# Reading a minibinder interface, one design at a time

The target is an HTH iclR-type domain-containing protein from Actinomycetota; the chain shown may be one domain of it. The binder is a 75-residue minibinder.

Target sequence: MRFPHVSDDNPFKVLSPGVESDVLCILGRSPREHSASNIADLTDRSRSQVHMVLQRLVQTELVLRCVLEHWSGYRLNPQHPLTEHVKAIAQLHIQSVTRSTEGA

Starting binder, the first reference: NNIRISEEEMKRAIDIIGEYPKIKDPEEKEKFYKEKMKEFLKFFYEKMLQKLKEKGDPENEEYIKQIEEALKELN

This is the structural model for those sequences.
């Protein structure tokens, strides 16, 4: 499974190596709600940074927050005009740099 | 070899996206999308092309073609 290695083929990192790129990639590749903790685990980023990015994206209405009994779930807003573009970009599995083998 | 991309460019993108929900007039929202968000998508795709072509990695040739087609479709 290649999904656990978002940092290896995340197309948004062409623009930025930051937490925003990881969050957009997860949300663009998965239609279900994710908690901030789940996204942090999947991206190996701090939960507080992920949560801060999610709050900003909710403010833009690109991301929806669904309040559940014990947690908040986040997913792309299907009504936002950029959602289909984020999903399409996320499907571009662009390798970050590498000349794969420099054997040691 | 790690390509450093400006965090500022991603943060500006989120700021531009954040202007969209503040627009209340439906016709102005449509115009903002067509003029600002589509232009920003073109900027994203053009930056991706620039970075991929600078690498010269043959593994990226298929992705370069896909991005070039996406740019044509944004018009």
């Amino acid at each position: 499974m290649r999904f656990p290695h978002v940092s290896d083929d995340n197309p948004f990192k062409v623009l930025s190596p930051g937490v925003e790129s990881d969050v957009l990639c997860i949300l663009g590749r998965s239609p279900r709600e994710h908690s901030a903790s789940n996204i942090a685990d999947l991206t190996d980023r701090s939960r507080s940074q992920v949560h801060m990015v999610l709050q900003r994206l909710v403010q833009t209405e690109l991301v929806l927050r669904c309040v559940l009994e014990h947690w908040s779930g986040y997913r792309l807003n299907p009504q936002h005009p950029l959602t289909e573009h984020v999903k399409a970009i996320a499907q571009l599995h662009i390798q970050s740099v590498t000349r794969s083998t420099e054997g040691a | 070899n790690n390509i450093r991309i400006s965090e500022e460019e991603m943060k500006r993108a989120i700021d531009i996206i954040g202007e969209y929900p503040k627009i209340k007039d439906p016709e102005e929202k449509e115009k903002f999308y067509k003029e600002k968000m589509k232009e920003f998508l073109k900027f994203f795709y053009e930056k991706m092309l620039q970075k991929l072509k600078e690498k010269g990695d043959p593994e990226n040739e298929e992705y370069i073609k896909q991005i070039e087609e996406a740019l044509k479709e944004l018009n």

Every structure here, and every verdict on binding, is computed; none of it has been measured.

## 1. Asn1 to Val with Ile67 to Ala

In terms of predicted binding, is the design with Asn1 to Val and Ile67 to Ala an improvement or a regression over the reference? A regression, so the reference stays as it is. The binder's Ile67, on helix 3, rests against the target's loop residue Leu92, while Asn1, in the N-terminal loop, has no steady contact. The new design isn't placed reliably on the target, so its contacts can't be read. Ala probably fills less space beside Leu92, though the pair can't be separated.

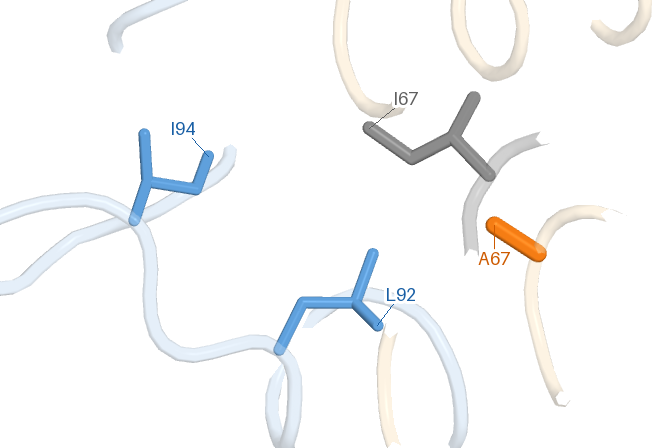
Ile67 to Ala, with the target's Leu92 and Ile94; the old side chain is gray, the new one orange and the target's residues blue. In every panel, a dashed line is a polar contact in that particular model; the description keeps to bonds found in a majority of the models.

## 2. Met37 to Trp with Asn60 to Met

How would you classify the effect of Met37 to Trp plus Asn60 to Met on predicted affinity: enhancing, neutral or detrimental? Detrimental, by a large margin, and neither edit is kept. Met37, on the binder's helix 2, lies against the target's helix residue Leu82; Asn60, on helix 3, touches nothing steadily. No dependable pose emerges for the new pair. Trp is nonpolar enough for Leu82, so its bulk is the likelier problem, if this edit is to blame.

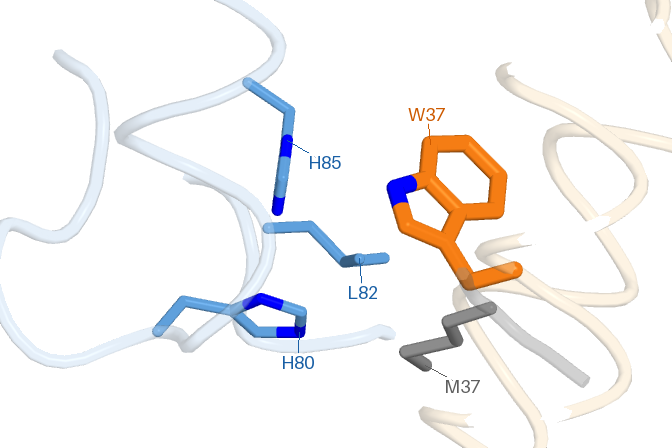
Met37 to Trp, with the target's His80, Leu82 and His85.

## 3. Pro21 to Asp with Met37 to Tyr

Before Pro21 to Asp and Met37 to Tyr go on the order sheet: do they hurt predicted binding to the target? Yes, it suffers badly, and the reference is unchanged. Pro21, on the binder's helix 1, sits against the target's loop residue Glu61, and Met37 again covers Leu82. The edited design has no trustworthy placement. Asp would bring a negative charge towards Glu61, which is also negative, so repulsion may contribute. How much belongs to Tyr37 is unknown.

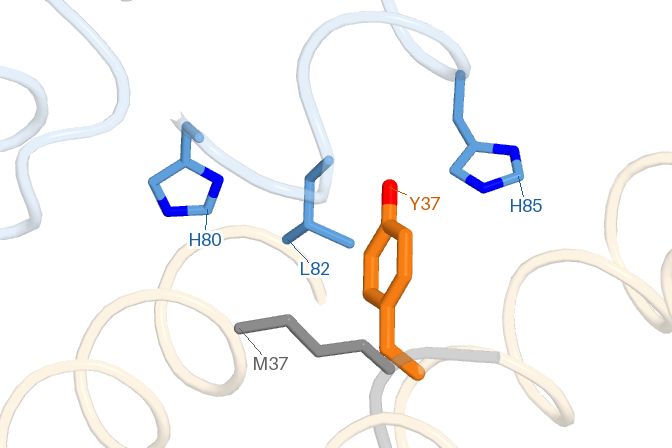
Met37 to Tyr, with the target's His80, Leu82 and His85.

## 4. Met10 to Arg with Tyr20 to Leu

With Met10 to Arg and Tyr20 to Leu, in which direction does predicted binding move? Sharply downward, so both edits are dropped. Met10, on helix 1, reaches the target's Leu15, Ser16, Glu20 and Leu24, while Tyr20, further along that helix, lies on Pro81. The model gives no reliable contacts for either replacement. Arg could meet Glu20's opposite charge, but it would also set a charge beside Leu15 and Leu24, a likely cost. The share due to Leu20 can't be told.

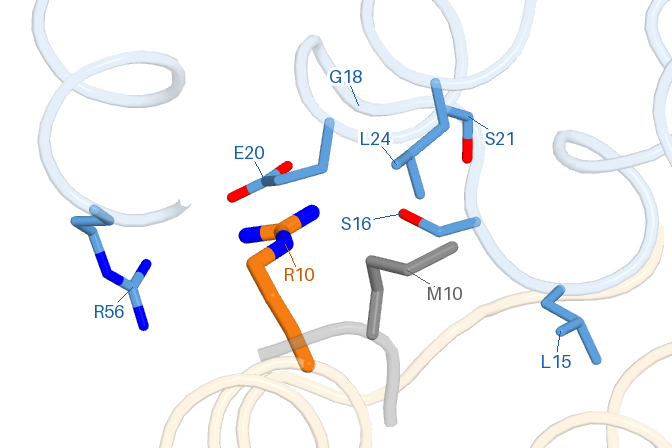
Met10 to Arg, laid onto the earlier design's pose, with the target's Leu15, Ser16, Gly18, Glu20, Ser21, Leu24 and Arg56.

## 5. Glu7 to Leu with Met48 to Trp

In terms of predicted binding, do Glu7 to Leu and Met48 to Trp improve on the reference or fall behind it? They fall far behind, and the reference holds. Glu7, on helix 1, only grazes the target's Ser16 and Gly18. Met48, on helix 2, is more deeply involved, touching Val14, Ile89 and Leu92. With both edits, the binder's position becomes uncertain. Trp is nonpolar like its neighbors here, so size is a more plausible fault than polarity.

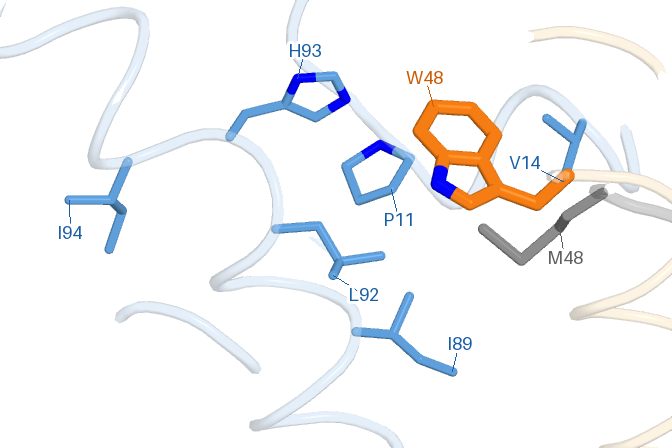
Met48 to Trp, with the target's Pro11, Val14, Ile89, Leu92, His93 and Ile94.

## 6. Met48 to Val with Lys51 to Glu

Is the effect of Met48 to Val plus Lys51 to Glu on predicted affinity enhancing, neutral or detrimental? Detrimental, though less drastically than the last pair; the reference stays. Met48 covers Val14, Ile89 and Leu92, and Lys51, one turn along helix 2, also leans on Val14. The variant's pose is too uncertain to show what replaces those contacts. Val is nonpolar but small, so it may leave the patch underfilled; Glu51 may matter too.

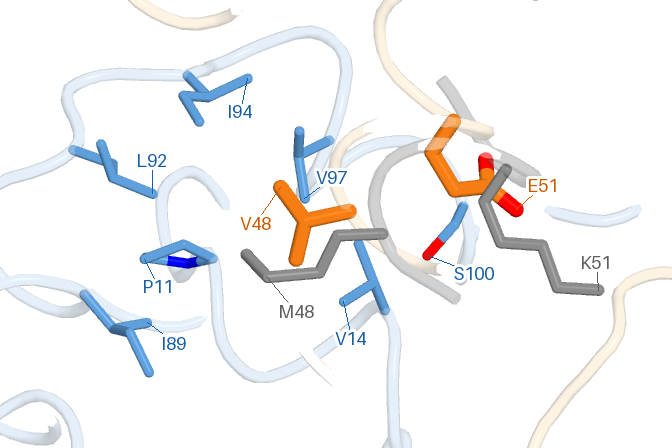
Met48 to Val and Lys51 to Glu, with the target's Pro11, Val14, Ile89, Leu92, Ile94, Val97 and Ser100.

## 7. Met48 to Leu

Before Met48 to Leu goes on the order sheet by itself: does it hurt predicted binding? No, it helps, and Leu48 joins the reference. Leu48 keeps Val14 and Ile89 and exchanges Leu92 for Pro11, all on the target. Elsewhere, the binder's Ile5 loses its contacts with Val14 and Leu15, so the contact changes alone don't make the gain obvious. A compact, nonpolar side chain plausibly suits this nonpolar patch.

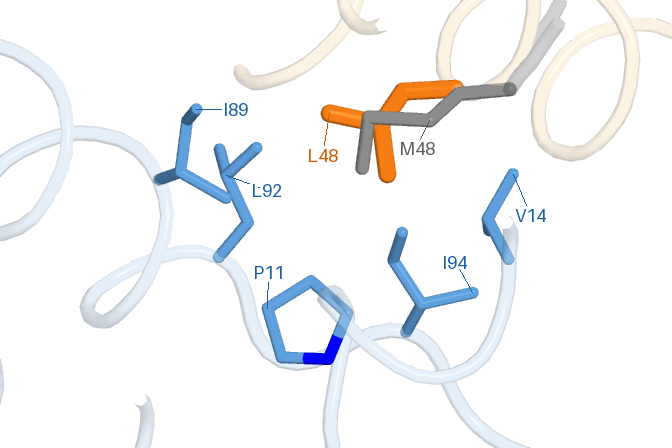
Met48 to Leu, with the target's Pro11, Val14, Ile89, Leu92 and Ile94.

## 8. Lys55 to Met with Asp57 to His

Add Lys55 to Met and Asp57 to His: which way does predicted binding go? Upward, and both edits are carried forward. Lys55, near the end of helix 2, touches the target's Val97; Met55 touches Ser96 instead. Asp57, in the following loop, had no steady contact, but His57 now lies on Val97. Ile5 packs on Leu15 again, with backbone hydrogen bonds to Leu15 and Ser16, while Met10 loses Leu15, Ser16 and Leu24. Removing two charges near Val97 may help, but the edits share the credit.

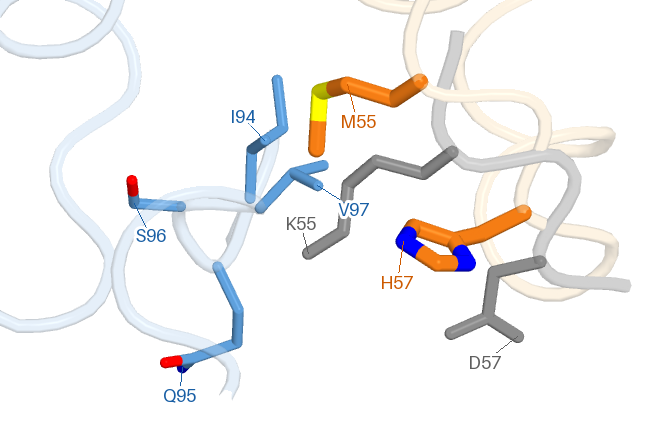
Lys55 to Met and Asp57 to His, with the target's Ile94, Gln95, Ser96 and Val97.

## 9. Ile14 to Val with Leu48 to Gln

In terms of predicted binding, are Ile14 to Val and Leu48 to Gln a step up or a step back? A large step back; Ile14 and Leu48 remain. Ile14, on helix 1, packs against the target's Glu20 and Leu57. Leu48 now lies among Val14, Leu15 and Ile94. The altered binder can't be positioned with confidence. Gln puts a polar group among nonpolar neighbors, a likely penalty, although the smaller Val14 on the binder could add to it.

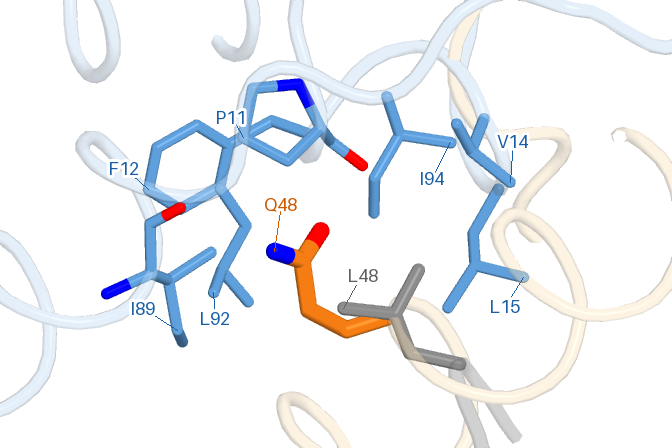
Leu48 to Gln, laid onto the earlier design's pose, with the target's Pro11, Phe12, Val14, Leu15, Ile89, Leu92 and Ile94.

## 10. Ile5 to Tyr

Does Ile5 to Tyr, made alone, enhance predicted affinity, leave it neutral or harm it? It harms it, so Ile5 stays. In the reference, this N-terminal loop residue packs on the target's Leu15 and forms backbone hydrogen bonds with Leu15 and Ser16. Tyr5 merely brushes Val14 and Leu15, and the backbone bonds vanish. Met10 regains Leu15, Ser16 and Leu24, but Lys11 loses Glu20 and Glu7 loses Gly18. The larger Tyr probably disturbs the loop's close approach.

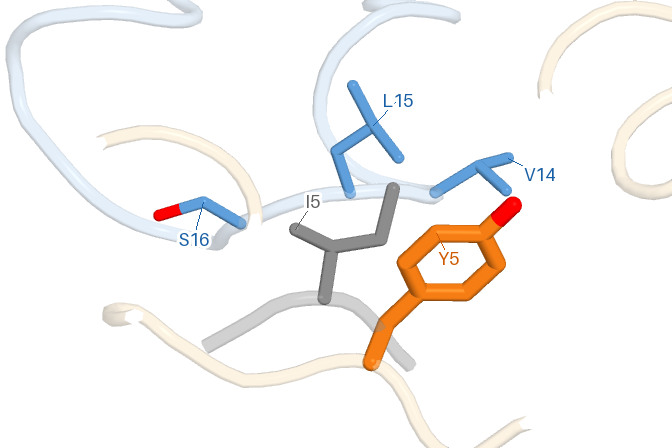
Ile5 to Tyr, with the target's Val14, Leu15 and Ser16.

## 11. Asp15 to Thr with Pro21 to Leu

Before ordering Asp15 to Thr and Pro21 to Leu, ask: would they hurt predicted binding? Yes, severely, and neither is adopted. On helix 1, Asp15 forms a salt bridge with the target's Arg56, while Pro21 touches Thr60 and Glu61. The new design has no settled pose. Thr carries no charge, so it can't replace the salt bridge, which is a probable part of the loss. Leu21's contribution remains open.

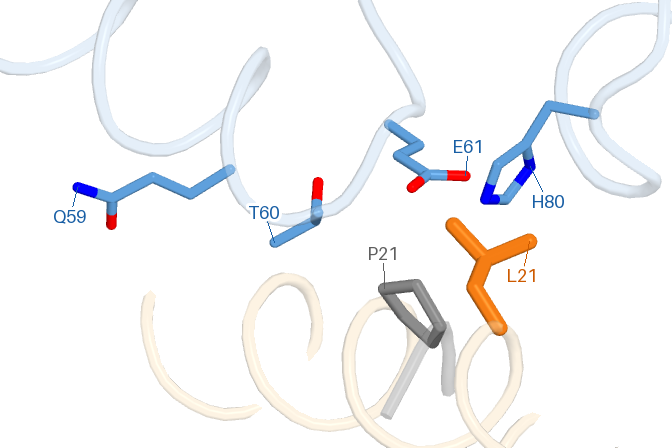
Pro21 to Leu, with the target's Gln59, Thr60, Glu61 and His80.

## 12. Tyr45 to Val

Change only Tyr45 to Val: in which direction does predicted binding shift? Steeply downward, so Tyr45 is retained. This helix 2 residue hydrogen-bonds to the target's His85 and packs on Ile89. Val45 just skims Ile89. The binder's His57 and Asn60 gain contact with Gln95, but Leu48 loses Ile94 and Leu74 loses His85. Val has neither the aromatic ring nor the hydroxyl of Tyr, which plausibly explains much of the fall.

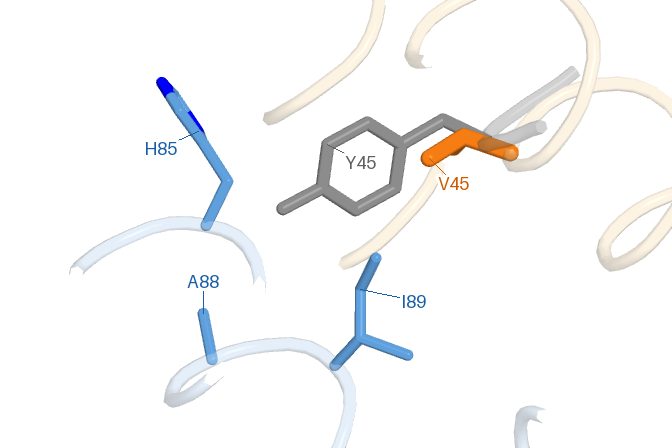
Tyr45 to Val, with the target's His85, Ala88 and Ile89.

## 13. Pro21 to Ala with Tyr63 to Thr

In terms of predicted binding, do Pro21 to Ala and Tyr63 to Thr better the reference or weaken it? They better it, and both are kept. Ala21 still touches Glu61 but gives up Thr60. On helix 3, Thr63 gives up Ile94 yet keeps Leu92, His93 and a side-chain hydrogen bond to the backbone of His93. Elsewhere Met10 gains Ser16, Ile17 gains Leu62 and Tyr33 gains Leu82, while Leu74 loses His85. Smaller side chains may let the helices settle closer, but neither edit can claim the gain alone.

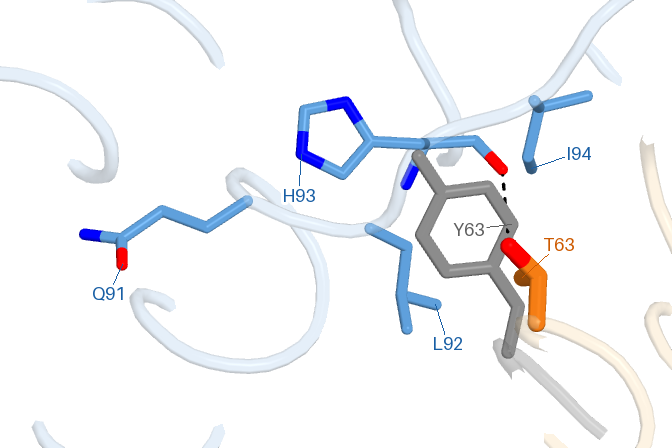
Tyr63 to Thr, with the target's Gln91, Leu92, His93 and Ile94.

## 14. Leu48 to Ile with Asn60 to Asp

Should Leu48 to Ile plus Asn60 to Asp be classed as enhancing, neutral or detrimental to predicted affinity? Strongly detrimental; the reference keeps Leu48 and Asn60. Ile48 holds Val14 and Leu15 but loses Ile94. Asp60 keeps the hydrogen bond to the backbone of Gln95 and adds one to Ser96, though it no longer packs on Gln95. Lys11 even gains a salt bridge with Glu20, while Ile5 loses its backbone bond to Ser16. These contacts don't account for so large a drop.

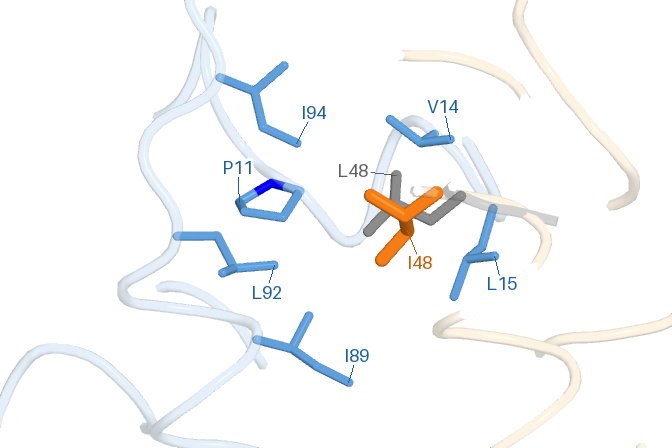
Leu48 to Ile, with the target's Pro11, Val14, Leu15, Ile89, Leu92 and Ile94.

## 15. Leu48 to Glu with Glu54 to Gln

Before Leu48 to Glu and Glu54 to Gln reach the order sheet: is predicted binding hurt? Yes, heavily, and both are set aside. Leu48 packs on the target's Val14, Leu15 and Ile94; Glu54, also on helix 2, has no steady partner. No firm pose is found for the new pair. A negative charge among three nonpolar residues is a likely cause, though the second edit isn't tested separately.

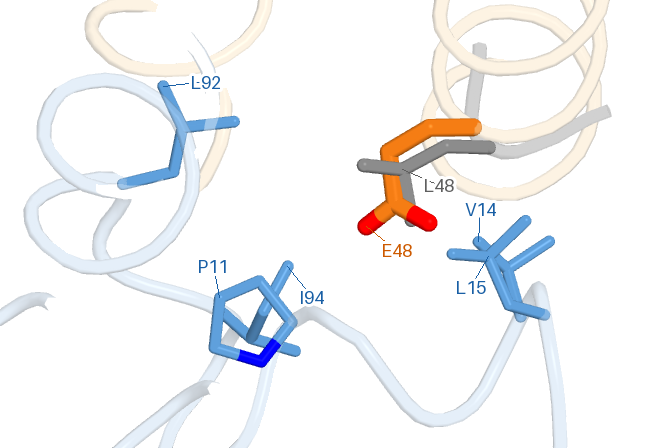
Leu48 to Glu, with the target's Pro11, Val14, Leu15, Leu92 and Ile94.

## 16. Met10 to Tyr with Thr63 to Tyr

Put Tyr at both Met10 and Thr63: which way does predicted binding head? Far downward, so Met10 and Thr63 stay. Tyr10 still touches Ser16 and Glu20. Tyr63 keeps Leu92, His93 and the hydrogen bond to the backbone of His93, and regains Ile94. Tyr45 also gains a hydrogen bond to His85. Against that, Lys11 loses Glu20, Tyr33 loses Leu82 and Leu48 loses Ile94. Those losses may matter, but the contacts explain the size of the fall only in part.

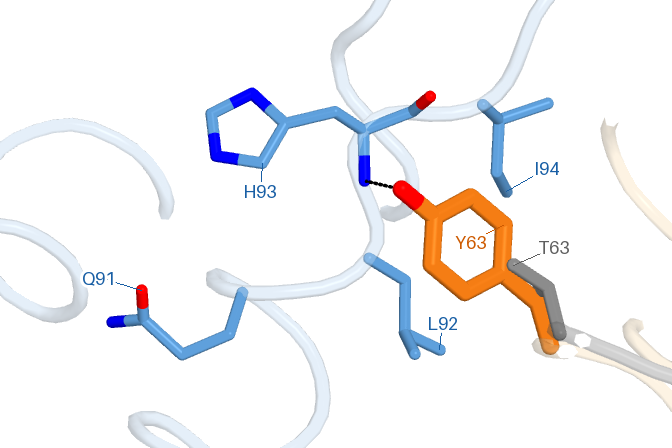
Thr63 to Tyr, with the target's Gln91, Leu92, His93 and Ile94.

## The best design and what this target wants

The best design overall is the reference carrying Pro21 to Ala, Met48 to Leu, Lys55 to Met, Asp57 to His and Tyr63 to Thr. It is predicted to bind far better than the starting binder.

Final binder: NNIRISEEEMKRAIDIIGEYAKIKDPEEKEKFYKEKMKEFLKFFYEKLLQKLKEMGHPENEETIKQIEEALKELN

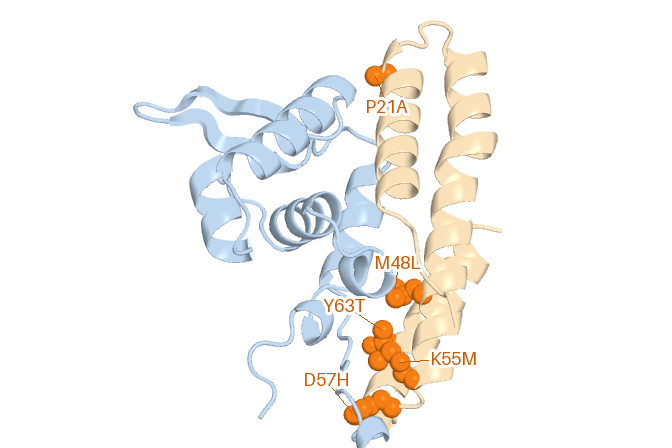
The whole final complex, with the target pale blue, the binder pale orange and the side chains that differ from the start shown as orange spheres.

The predictions favor a nonpolar core on the binder's helix 2. Position 48, facing the target's Val14, Leu15 and Ile94, does best with Leu, the only edit there tested alone. Trp, Val, Gln, Ile and Glu all fare worse, each alongside another edit. Met is the safer choice at position 37, against Leu82, since both aromatic replacements come with large losses, again in pairs. Tyr45 has clearer support: swapped alone for Val, it costs a great deal.

At the binder's N-terminal end, Ile5 is favored over Tyr in a solo test, and its backbone bonds to Leu15 and Ser16 seem worth protecting. On helix 1, the predictions favor keeping Met10 near Ser16 and Glu20, and Asp15 opposite Arg56, though the evidence comes from paired edits. Position 21, beside Glu61, appears to suit a small, uncharged residue such as Ala.

Around the target's loop from Leu92 to Val97, Thr63, Met55 and His57 belong to improved designs, but their separate contributions are unknown. What to avoid is mostly a charge or polar group in the nonpolar patch around position 48, extra bulk at positions 5 and 37, and any edit that gives up the Asp15 salt bridge. Keeping contacts isn't enough by itself: some designs hold on to most of theirs and are still predicted to bind much worse.